Reading an antibody interface on a cupin protein, swap by swap

An asparagine in a loop of the target, touched by both antibody chains at once, is the landmark of this site. The target is a mannose-6-phosphate isomerase of the cupin superfamily, and the binder is an antibody Fv. All structures and changes in binding described here are computed, and none has been checked by experiment.

Target sequence: MVYQINIEKETLNNNYFRKVLNTTNTQQLVVMSIKPGENIPSEIHPKIDQFIRVEKGNIIAKINGIETNKLSDGDAIMIPANTQHEIINPSTTEHCKLYTIYSPPNHPPNRVDIEKPKEDEHEDEKYEKKYLKYKNKYLLLKKSEQ

Starting design: VH: QVQLVQSGAEVKKPGESVKVSCKASGYTFTRHVMHWVRQAPGQGLEWMGWIFPKKGYTQYNEKFKGRVTITADKSTSTAYMELSSLRSEDTAVYYCARLGKNGLYWGQGTTVTVSS VL: DIQMTQSPSSLSASVGDRVTITCKASQNILKLLAWYQQKPGKAPKLLISSASKLQSGVPSRFSGSGSGTDFTLTISSLQPEDFATYFCQQLASHVQTFGQGTKVEIK

Backbone model:
């Protein structure tokens, strides 16, 4: 079935973390909105190429553990299969609106994630949050002994 | 602190196999690719392959075609590299290396000596 | 596969010298390149990521530059502890490759 849209408008108007717009046998079009400081967690697709284009805002792609240059409005990156990648919104205030094309499809055809799923949360961020919580608890206990 | 602690040195004969272990700590083992890299005496670094422990995905250097097997045990946070049909030119230091935030973070190395 | 060619294979230098090591990729790898230092009997140590990002605890005399296919590691004033072998690594591909290494020796 032919699918025709204004991808700029669909991307800018999307407020969901992830929404699949269309799926064929060989391609899948997805729009995403990444909150300030949020990420698309690190992943490897063994047989899927992923194209990403930023419509508004900024991302940093980490490719095999190291950062690319920041991508902003109109910038794109194509991530080949078998490449570990993470997509980070470095802004503290602005959402990033992007669309991505998986070749072949990655997600179920009707997938919508209103918010970032908990399983997609970056594990290093969880570890860092736990460390900071423990550090603060230690400092409070130390003060109480004075 | 990220730590990669490898098994001890091995002495092997041609035709045998060796299995080197790499126990990881200080990070989420399943979320990071683990590489295996070797270095023959006086030589450069030679990439052998990687594993993504979360999904069990592997990629191997074609040079080792059919001789290398990389595995991971998620319950013990331990990666393994097995090299079969050993030859004298397989004498090397074998490293595990975690793909980290900024590049590779290396284990201490395991010396494998193959001699008749 | 992406080939990484380092130059020179070895060099002799004196303390205080400026040392330049180059790495050339067979394909555009953006800035997805790391530099490692290796001393005899030791594992490689990460010096620079993303072509130019100096790692914590690495002296400021080390610097990296380049993008695309041509990359440079520079030691602005060589120190005694810098006599070692240096490797580049590309991280743009799922198949990893290293440069063959550059041995920096005392003159």
């Amino acid at each position: 079935m032919v699918y025709q849209i204004n991808i700029e408008k669909e991307t800018l108007n999307n407020n969901y973390f992830r929404k699949v717009l269309n799926t064929t046998n060989t391609q899948q079009l997805v729009v995403m909105s990444i909150k300030p400081g949020e990420n698309i967690p690190s992943e490897i697709h063994p047989k899927i190429d992923q194209f990403i284009r930023v419509e508004k805002g900024n991302i940093i792609a980490k490719i095999n553990g190291i950062e690319t240059n920041k991508l902003s409005d109109g910038d794109a990156i194509m991530i080949p299969a078998n490449t570990q990648h993470e997509i980070i919104n470095p802004s503290t205030t602005e959402h990033c609106k992007l669309y991505t094309i998986y070749s072949p499809p990655n997600h179920p055809p009707n997938r919508v994630d209103i918010e970032k799923p908990k399983e997609d949360e970056h594990e290093d961020e969880k570890y860092e949050k736990k460390y900071l919580k423990y550090k603060n608890k230690y400092l409070l206990l130390k003060k109480s002994e004075q | 602190q990220v730590q990669l602690v490898q098994s001890g040195a091995e002495v092997k004969k041609p035709g045998e196999s060796v299995k080197v272990s790499c126990k990881a700590s200080g990070y989420t083992f399943t979320r990071h690719v683990m590489h295996w890299v070797r270095q023959a005496p006086g030589q450069g670094l030679e990439w052998m392959g990687w594993i993504f422990p979360k999904k069990g995905y592997t990629q191997y250097n074609e040079k080792f075609k059919g001789r290398v097997t990389i595995t991971a045990d998620k319950s013990t946070s331990t990666a393994y590299m097995e090299l079969s049909s050993l030859r004298s030119e397989d004498t090397a230091v074998y490293y595990c290396a975690r793909l980290g935030k900024n590049g590779l973070y290396w284990g201490q190395g395991t010396t494998v000596t193959v001699s008749s | 596969d992406i080939q990484m060619t380092q130059s020179p294979s070895s060099l002799s230098a004196s303390v205080g010298d400026r040392v330049t090591i180059t790495c050339k990729a067979s394909q555009n790898i953006l800035k997805l390149l790391a530099w490692y230092q290796q001393k005899p009997g030791k594992a490689p140590k990460l010096l620079i990521s993303s072509a130019s990002k100096l790692q914590s605890g690495v002296p400021s005399r080390f610097s990296g530059s380049g993008s695309g296919t041509d990359f440079t590691l520079t030691i602005s004033s060589l120190q005694p502890e810098d006599f070692a072998t240096y490797f580049c690594q590309q991280l743009a591909s799922h198949v990893q490759t290293f440069g063959q290494g550059t041995k920096v020796e005392i003159k």

Binder residues carry H: for the heavy chain or L: for the light chain, and target residues have no prefix. Numbering runs sequentially along each chain. Each trial is compared with the working design, the best found up to that point.

Trial 1. In CDR-H2, H:F52 rests against I44 in a target loop. What does H:F52→I do?

Result: The swap is predicted to be severely damaging, and no reliable bound structure emerges. Isoleucine is also hydrophobic, so the loss suggests that I44 needs the broad, flat face of a ring.

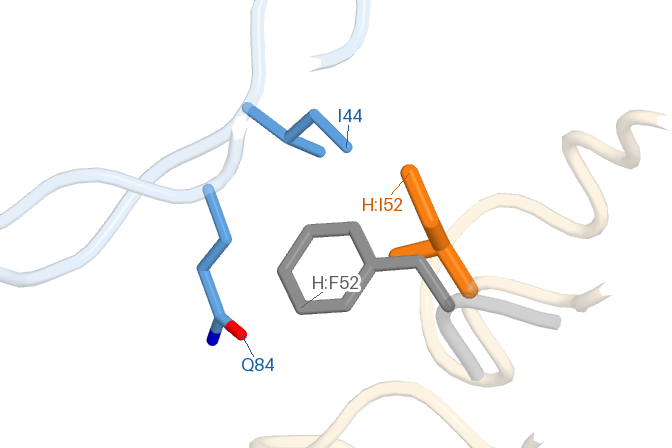
H:F52→I near I44 and Q84, with the old side chain gray, the new one orange and target residues blue. Each close-up shows one of several predicted models, with close polar atoms joined by dashes; the text goes by what most predictions agree on, which may be fewer bonds.

Trial 2. L:S50, in CDR-L2, hydrogen-bonds to the backbone of E67. How does L:S50→T fare?

Result: Computed binding goes down. Threonine packs against I66 but loses the backbone bond, and a bond from H:H32 to D124 disappears too. The extra methyl group probably keeps the hydroxyl from sitting where serine puts it.

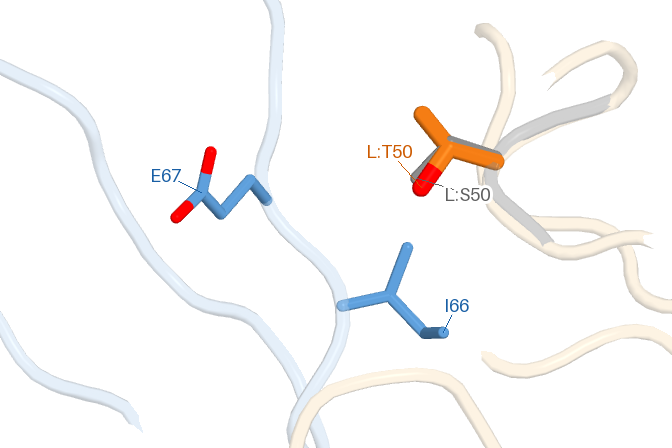
L:S50→T with I66 and E67, the old binder superimposed on the new pose.

Trial 3. In the same loop, L:K53 only grazes E67. What follows from L:K53→R?

Result: The swap is predicted to be tolerated, with no real change, and lysine stays. Arginine forms a salt bridge with E67, while the bond from H:H32 to D124 is lost. The two may offset each other, or both may be worth little.

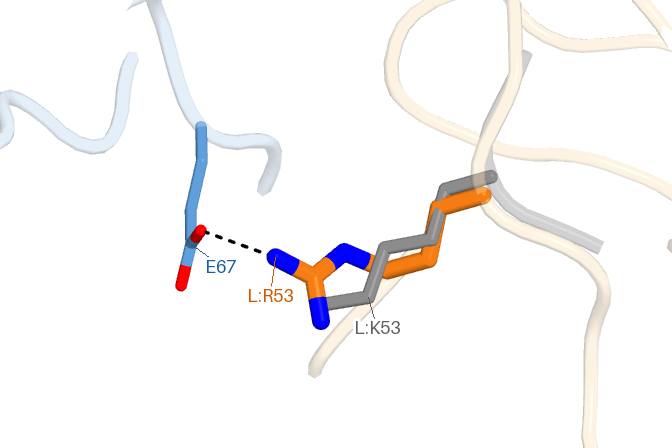
L:K53→R beside E67.

Trial 4. H:K101, in CDR-H3, brushes K62, G65 and I66. What is the effect of H:K101→R?

Result: Computed binding holds level, so the swap is not kept. Arginine reaches E128 on a target helix and forms a salt bridge. Such pairs often gain little at a protein surface, because both charges must give up favorable contact with water.

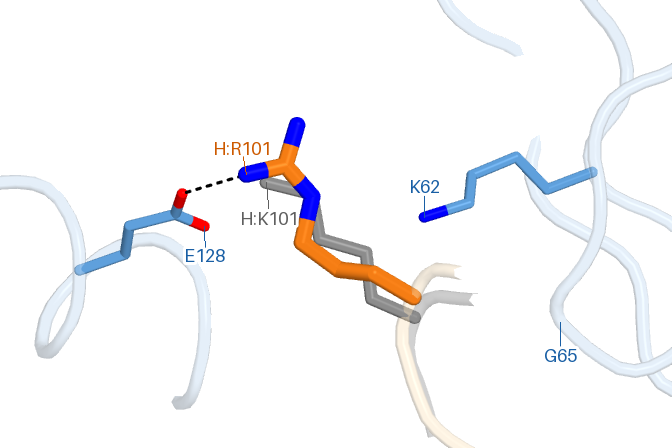
H:K101→R with K62, G65 and E128.

Trial 5. Also in CDR-H3, H:L99 lies against N64. How does the calculation treat H:L99→T?

Result: The modelled interaction gets stronger, and H:T99 enters the working design. Threonine hydrogen-bonds to Q84, although H:H32 again loses its bond to D124. A small polar side chain plausibly suits the amides of N64 and Q84 better than a leucine, which offers them no hydrogen-bonding partner.

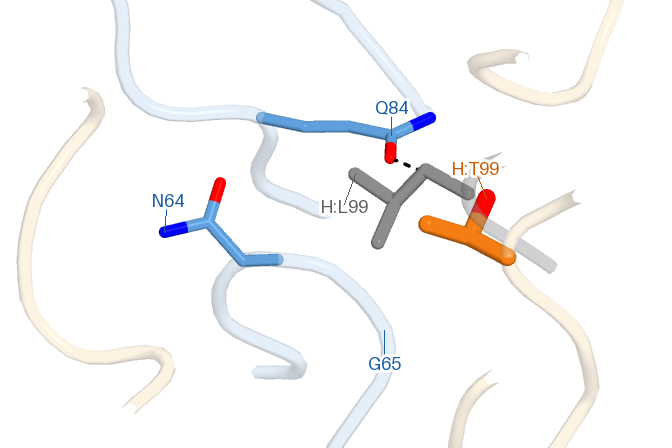
H:L99→T among N64, G65 and Q84.

Trial 6. H:R31, in CDR-H1, leans on the helical residue D124. What happens with H:R31→G?

Result: Losing the whole side chain is predicted to be tolerated, but brings no gain, and arginine remains. Glycine makes only a glancing contact with Q84. Despite the opposite charges, the arginine's contact with D124 seems to contribute little.

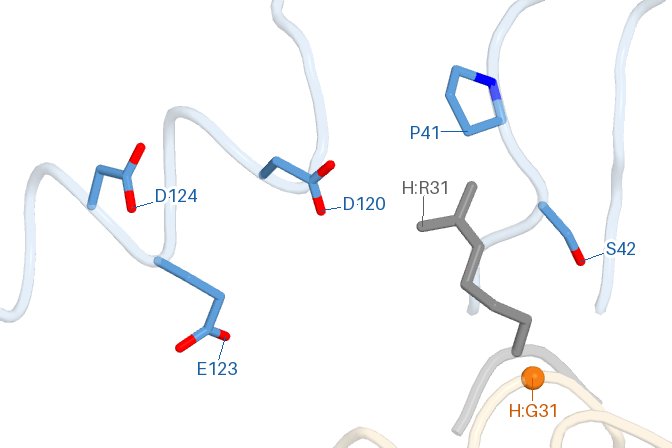
H:R31→G with P41, S42, D120, E123 and D124.

Trial 7. L:L33, in CDR-L1, has only a faint contact with I66. What does L:L33→P do?

Result: The calculation strongly disfavors it and yields no dependable pose. So faint a contact cannot explain the loss. Proline removes a backbone NH and restricts the chain's angles, so it may distort the loop that presents L:K31 and L:L32 to the target.

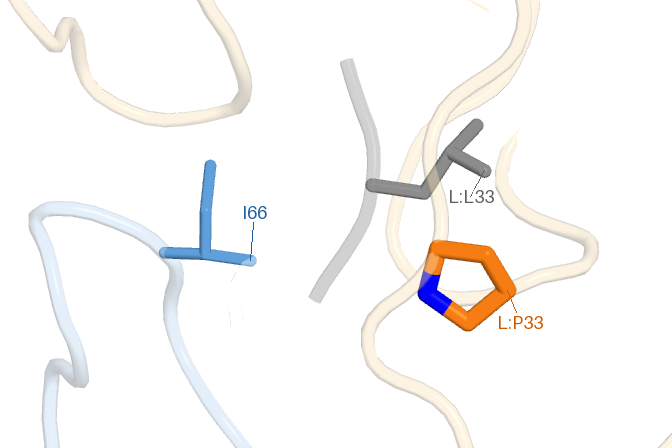
L:L33→P near I66.

Trial 8. H:T99 hydrogen-bonds to Q84. How does H:T99→R compare?

Result: The modelled interaction gets weaker, and threonine stays. Arginine bonds to the backbone of N64 and packs against G65 and I66, but the Q84 bond goes, as does a salt bridge between H:K55 and E43. Since both leucine and arginine trail threonine, this position appears to prefer a compact side chain.

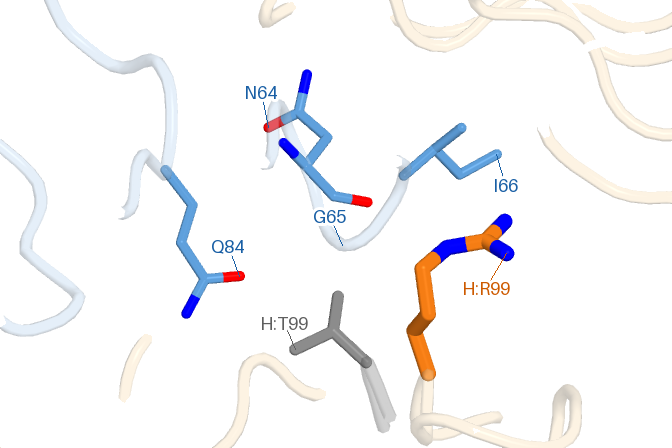
H:T99→R with N64, G65, I66 and Q84.

Trial 9. H:T30 has no lasting target contact, H:R31 leans on D124, H:K54 skims E43, D120 and E123, and L:S50 bonds to the E67 backbone. What comes of combining H:T30→K, H:R31→Y, H:K54→Y and L:S50→R?

Result: The set is predicted to be damaging and is dropped. H:K30 and H:Y54 find no steady partner, while H:Y31 rests on H122. L:R50 packs against I66 and bonds to N69 and the backbones of E67 and T68, but L:K31 loses its hold on T68 and N69. Arginine may be displacing its neighbor, though no single swap can be blamed.

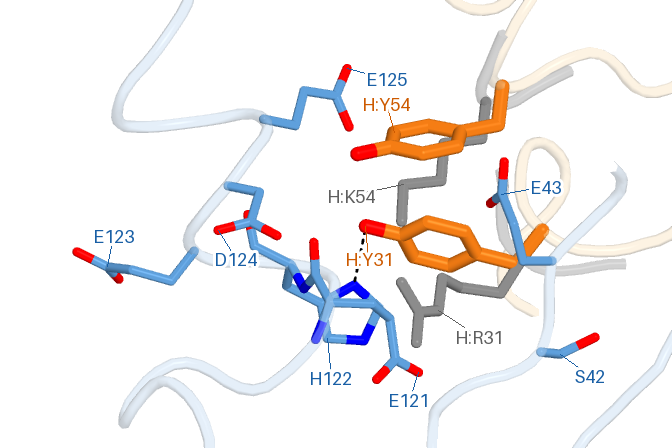
H:R31→Y and H:K54→Y with S42, E43 and the stretch from E121 to E125.

Trial 10. L:S50 still has its bond to the E67 backbone. What does L:S50→K do on its own?

Result: The calculation disfavors it. Lysine merely skims I66 through N69, and L:K31 again lets go of T68 and N69. Together with the threonine trial, this suggests that serine's small size and well-placed hydroxyl matter more than a positive charge near E67.

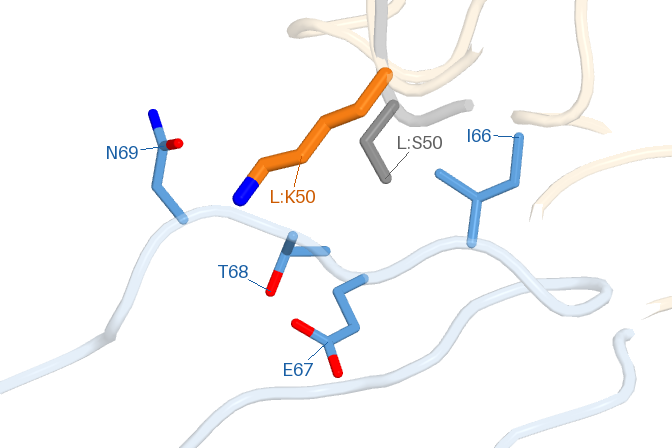
L:S50→K with I66, E67, T68 and N69.

Trial 11. In CDR-L3, L:L91 packs against N64 and I66, and its backbone hydrogen-bonds to N64. How does L:L91→I fare?

Result: Computed binding goes down sharply, and leucine stays. Isoleucine keeps the same local contacts, so these do not explain the drop. L:K31 does lose T68 and N69, hinting that a branch next to the backbone may shift the neighboring CDR-L1.

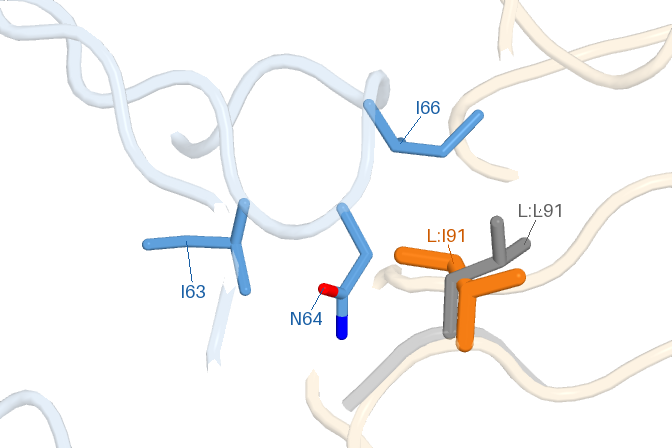
L:L91→I with I63, N64 and I66.

Trial 12. H:R31 rests on D124. What is the effect of H:R31→N?

Result: The modelled interaction is about as strong as before, and the working design is unchanged. Asparagine lightly touches S42 and Q84. Elsewhere, L:L32 gains packing against T68 and H:K55 loses its salt bridge to E43, changes that may roughly cancel.

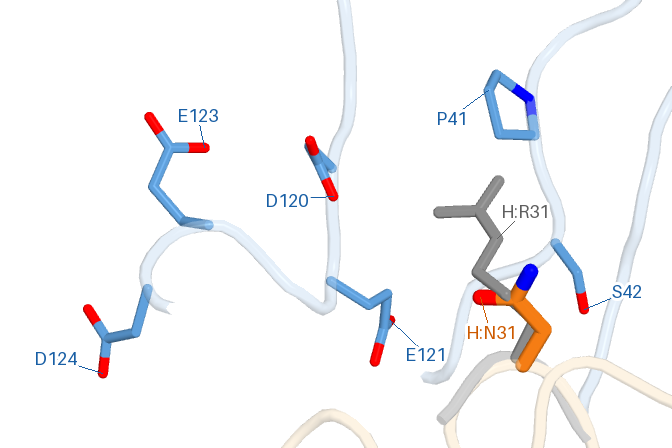
H:R31→N with P41, S42, D120, E121, E123 and D124.

Trial 13. With H:R31 still against D124, what does H:R31→F do?

Result: This swap too is predicted to be tolerated without benefit, and is not kept. The ring only grazes S42 and Q84. Glycine, asparagine and phenylalanine all match arginine, so the position probably lies at the rim of the interface, where size and charge matter little.

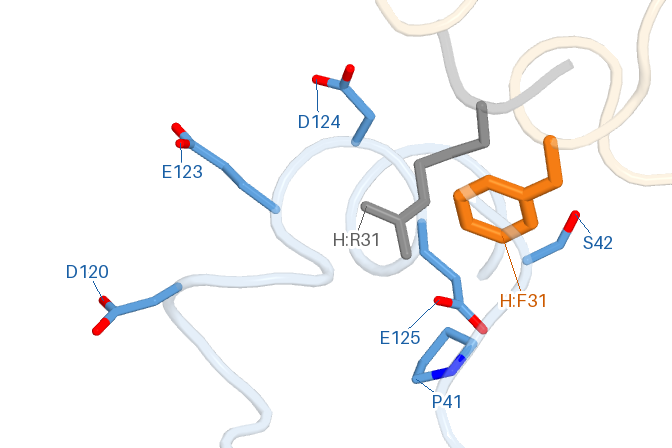
H:R31→F with P41, S42, D120, E123, D124 and E125.

Trial 14. In CDR-H2, H:W50 packs against I44 and N82, H:Y57 covers I44 and P46, and H:Q59 lightly meets N82. In CDR-L3, the backbone of L:S93 bonds to N64. What follows from H:W50→S, H:Y57→K, H:Q59→H and L:S93→I together?

Result: The combination is predicted to be highly damaging, leaving no trustworthy pose. Stripping two rings from I44 is a likely cause, in line with trial 1, but the four swaps cannot be separated.

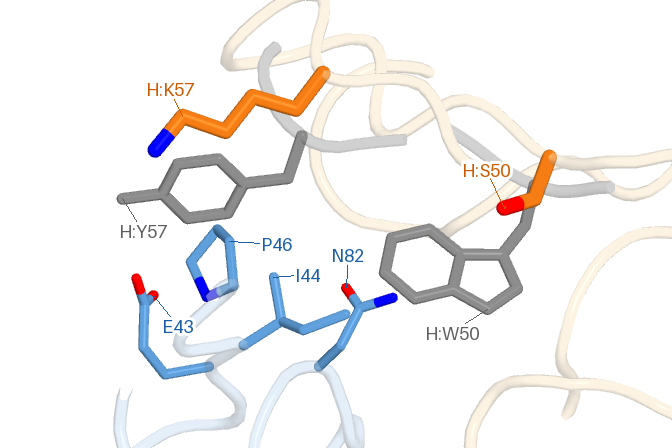
H:Y57→K and H:W50→S with E43, I44, P46 and N82.

Trial 15. L:K31, in CDR-L1, lies along T68 and N69 and hydrogen-bonds to N69. How does L:K31→N fare?

Result: Computed binding goes up, and L:N31 joins H:T99 in the working design. Asparagine gives up N69, keeps the packing against T68 and bonds to the E67 backbone. L:L32 now packs against T68 as well. A short amide may let the loop settle closer, and it has less flexibility to lose on binding than lysine.

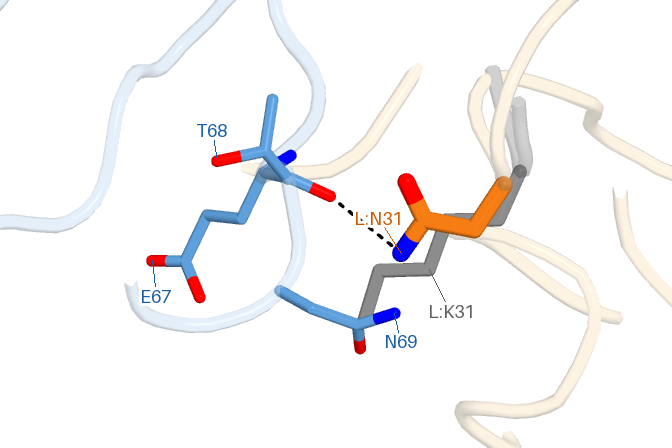
L:K31→N with E67, T68 and N69.

Trial 16. H:F52 rests on I44, and H:Q59 now hydrogen-bonds to N82. The framework residue L:S49 brushes I66, while L:V95 in CDR-L3 has no lasting target contact. What comes of H:F52→W, H:Q59→Y, L:S49→V and L:V95→P together?

Result: The set is predicted to be advantageous, and all four swaps are kept. H:W52 spans E43 and I44, H:Y59 packs against N82, and L:V49 packs against I66. L:P95 makes no steady contact, but its neighbor L:H94 gains a bond to the N82 backbone. The bonds from H:T99 to Q84 and from L:S93 to N64 are lost. Broader packing may outweigh those losses, though the credit belongs only to the group.

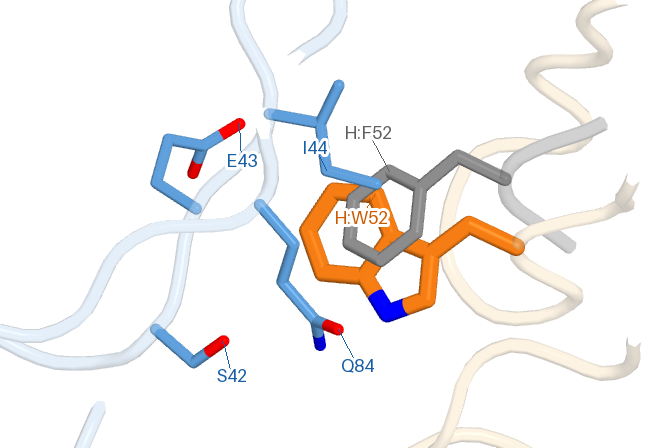
H:F52→W with S42, E43, I44 and Q84.

This is the best design overall. It carries H:F52→W, H:Q59→Y, H:L99→T, L:K31→N, L:S49→V and L:V95→P. Its interface is modelled with confidence, and it is predicted to bind far better than the starting design.

Final design: VH: QVQLVQSGAEVKKPGESVKVSCKASGYTFTRHVMHWVRQAPGQGLEWMGWIWPKKGYTYYNEKFKGRVTITADKSTSTAYMELSSLRSEDTAVYYCARTGKNGLYWGQGTTVTVSS VL: DIQMTQSPSSLSASVGDRVTITCKASQNILNLLAWYQQKPGKAPKLLIVSASKLQSGVPSRFSGSGSGTDFTLTISSLQPEDFATYFCQQLASHPQTFGQGTKVEIK

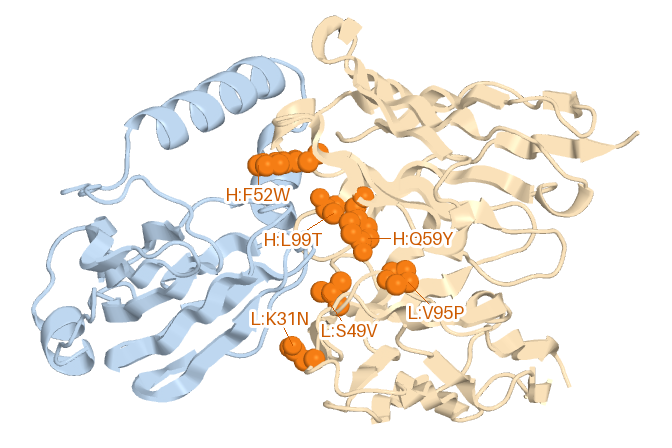
The whole final complex, with the target pale blue, the binder pale orange and side chains that differ from the start as orange spheres.

What does this target want from a binder? Around I44, P46 and N82, the predictions favor an aromatic surface, supplied by H:W50, H:W52, H:Y57 and H:Y59. Around I66, they favor aliphatic packing from L:L32, L:V49 and L:L91, with the backbone of L:L91 bonded to N64. The E67 backbone is best met by short polar side chains, L:N31 and L:S50. Threonine is the preferred residue among those tried at H:99, even though its bond to Q84 does not persist.

H:K55 and L:K53 end up paired with E43 and E67, but salt bridges made by exchanging lysine for arginine bring no predicted gain, and H:31 accepts very different residues. The predictions argue against removing rings from CDR-H2, enlarging L:S50, or placing arginine at H:99, proline at L:33 or isoleucine at L:91.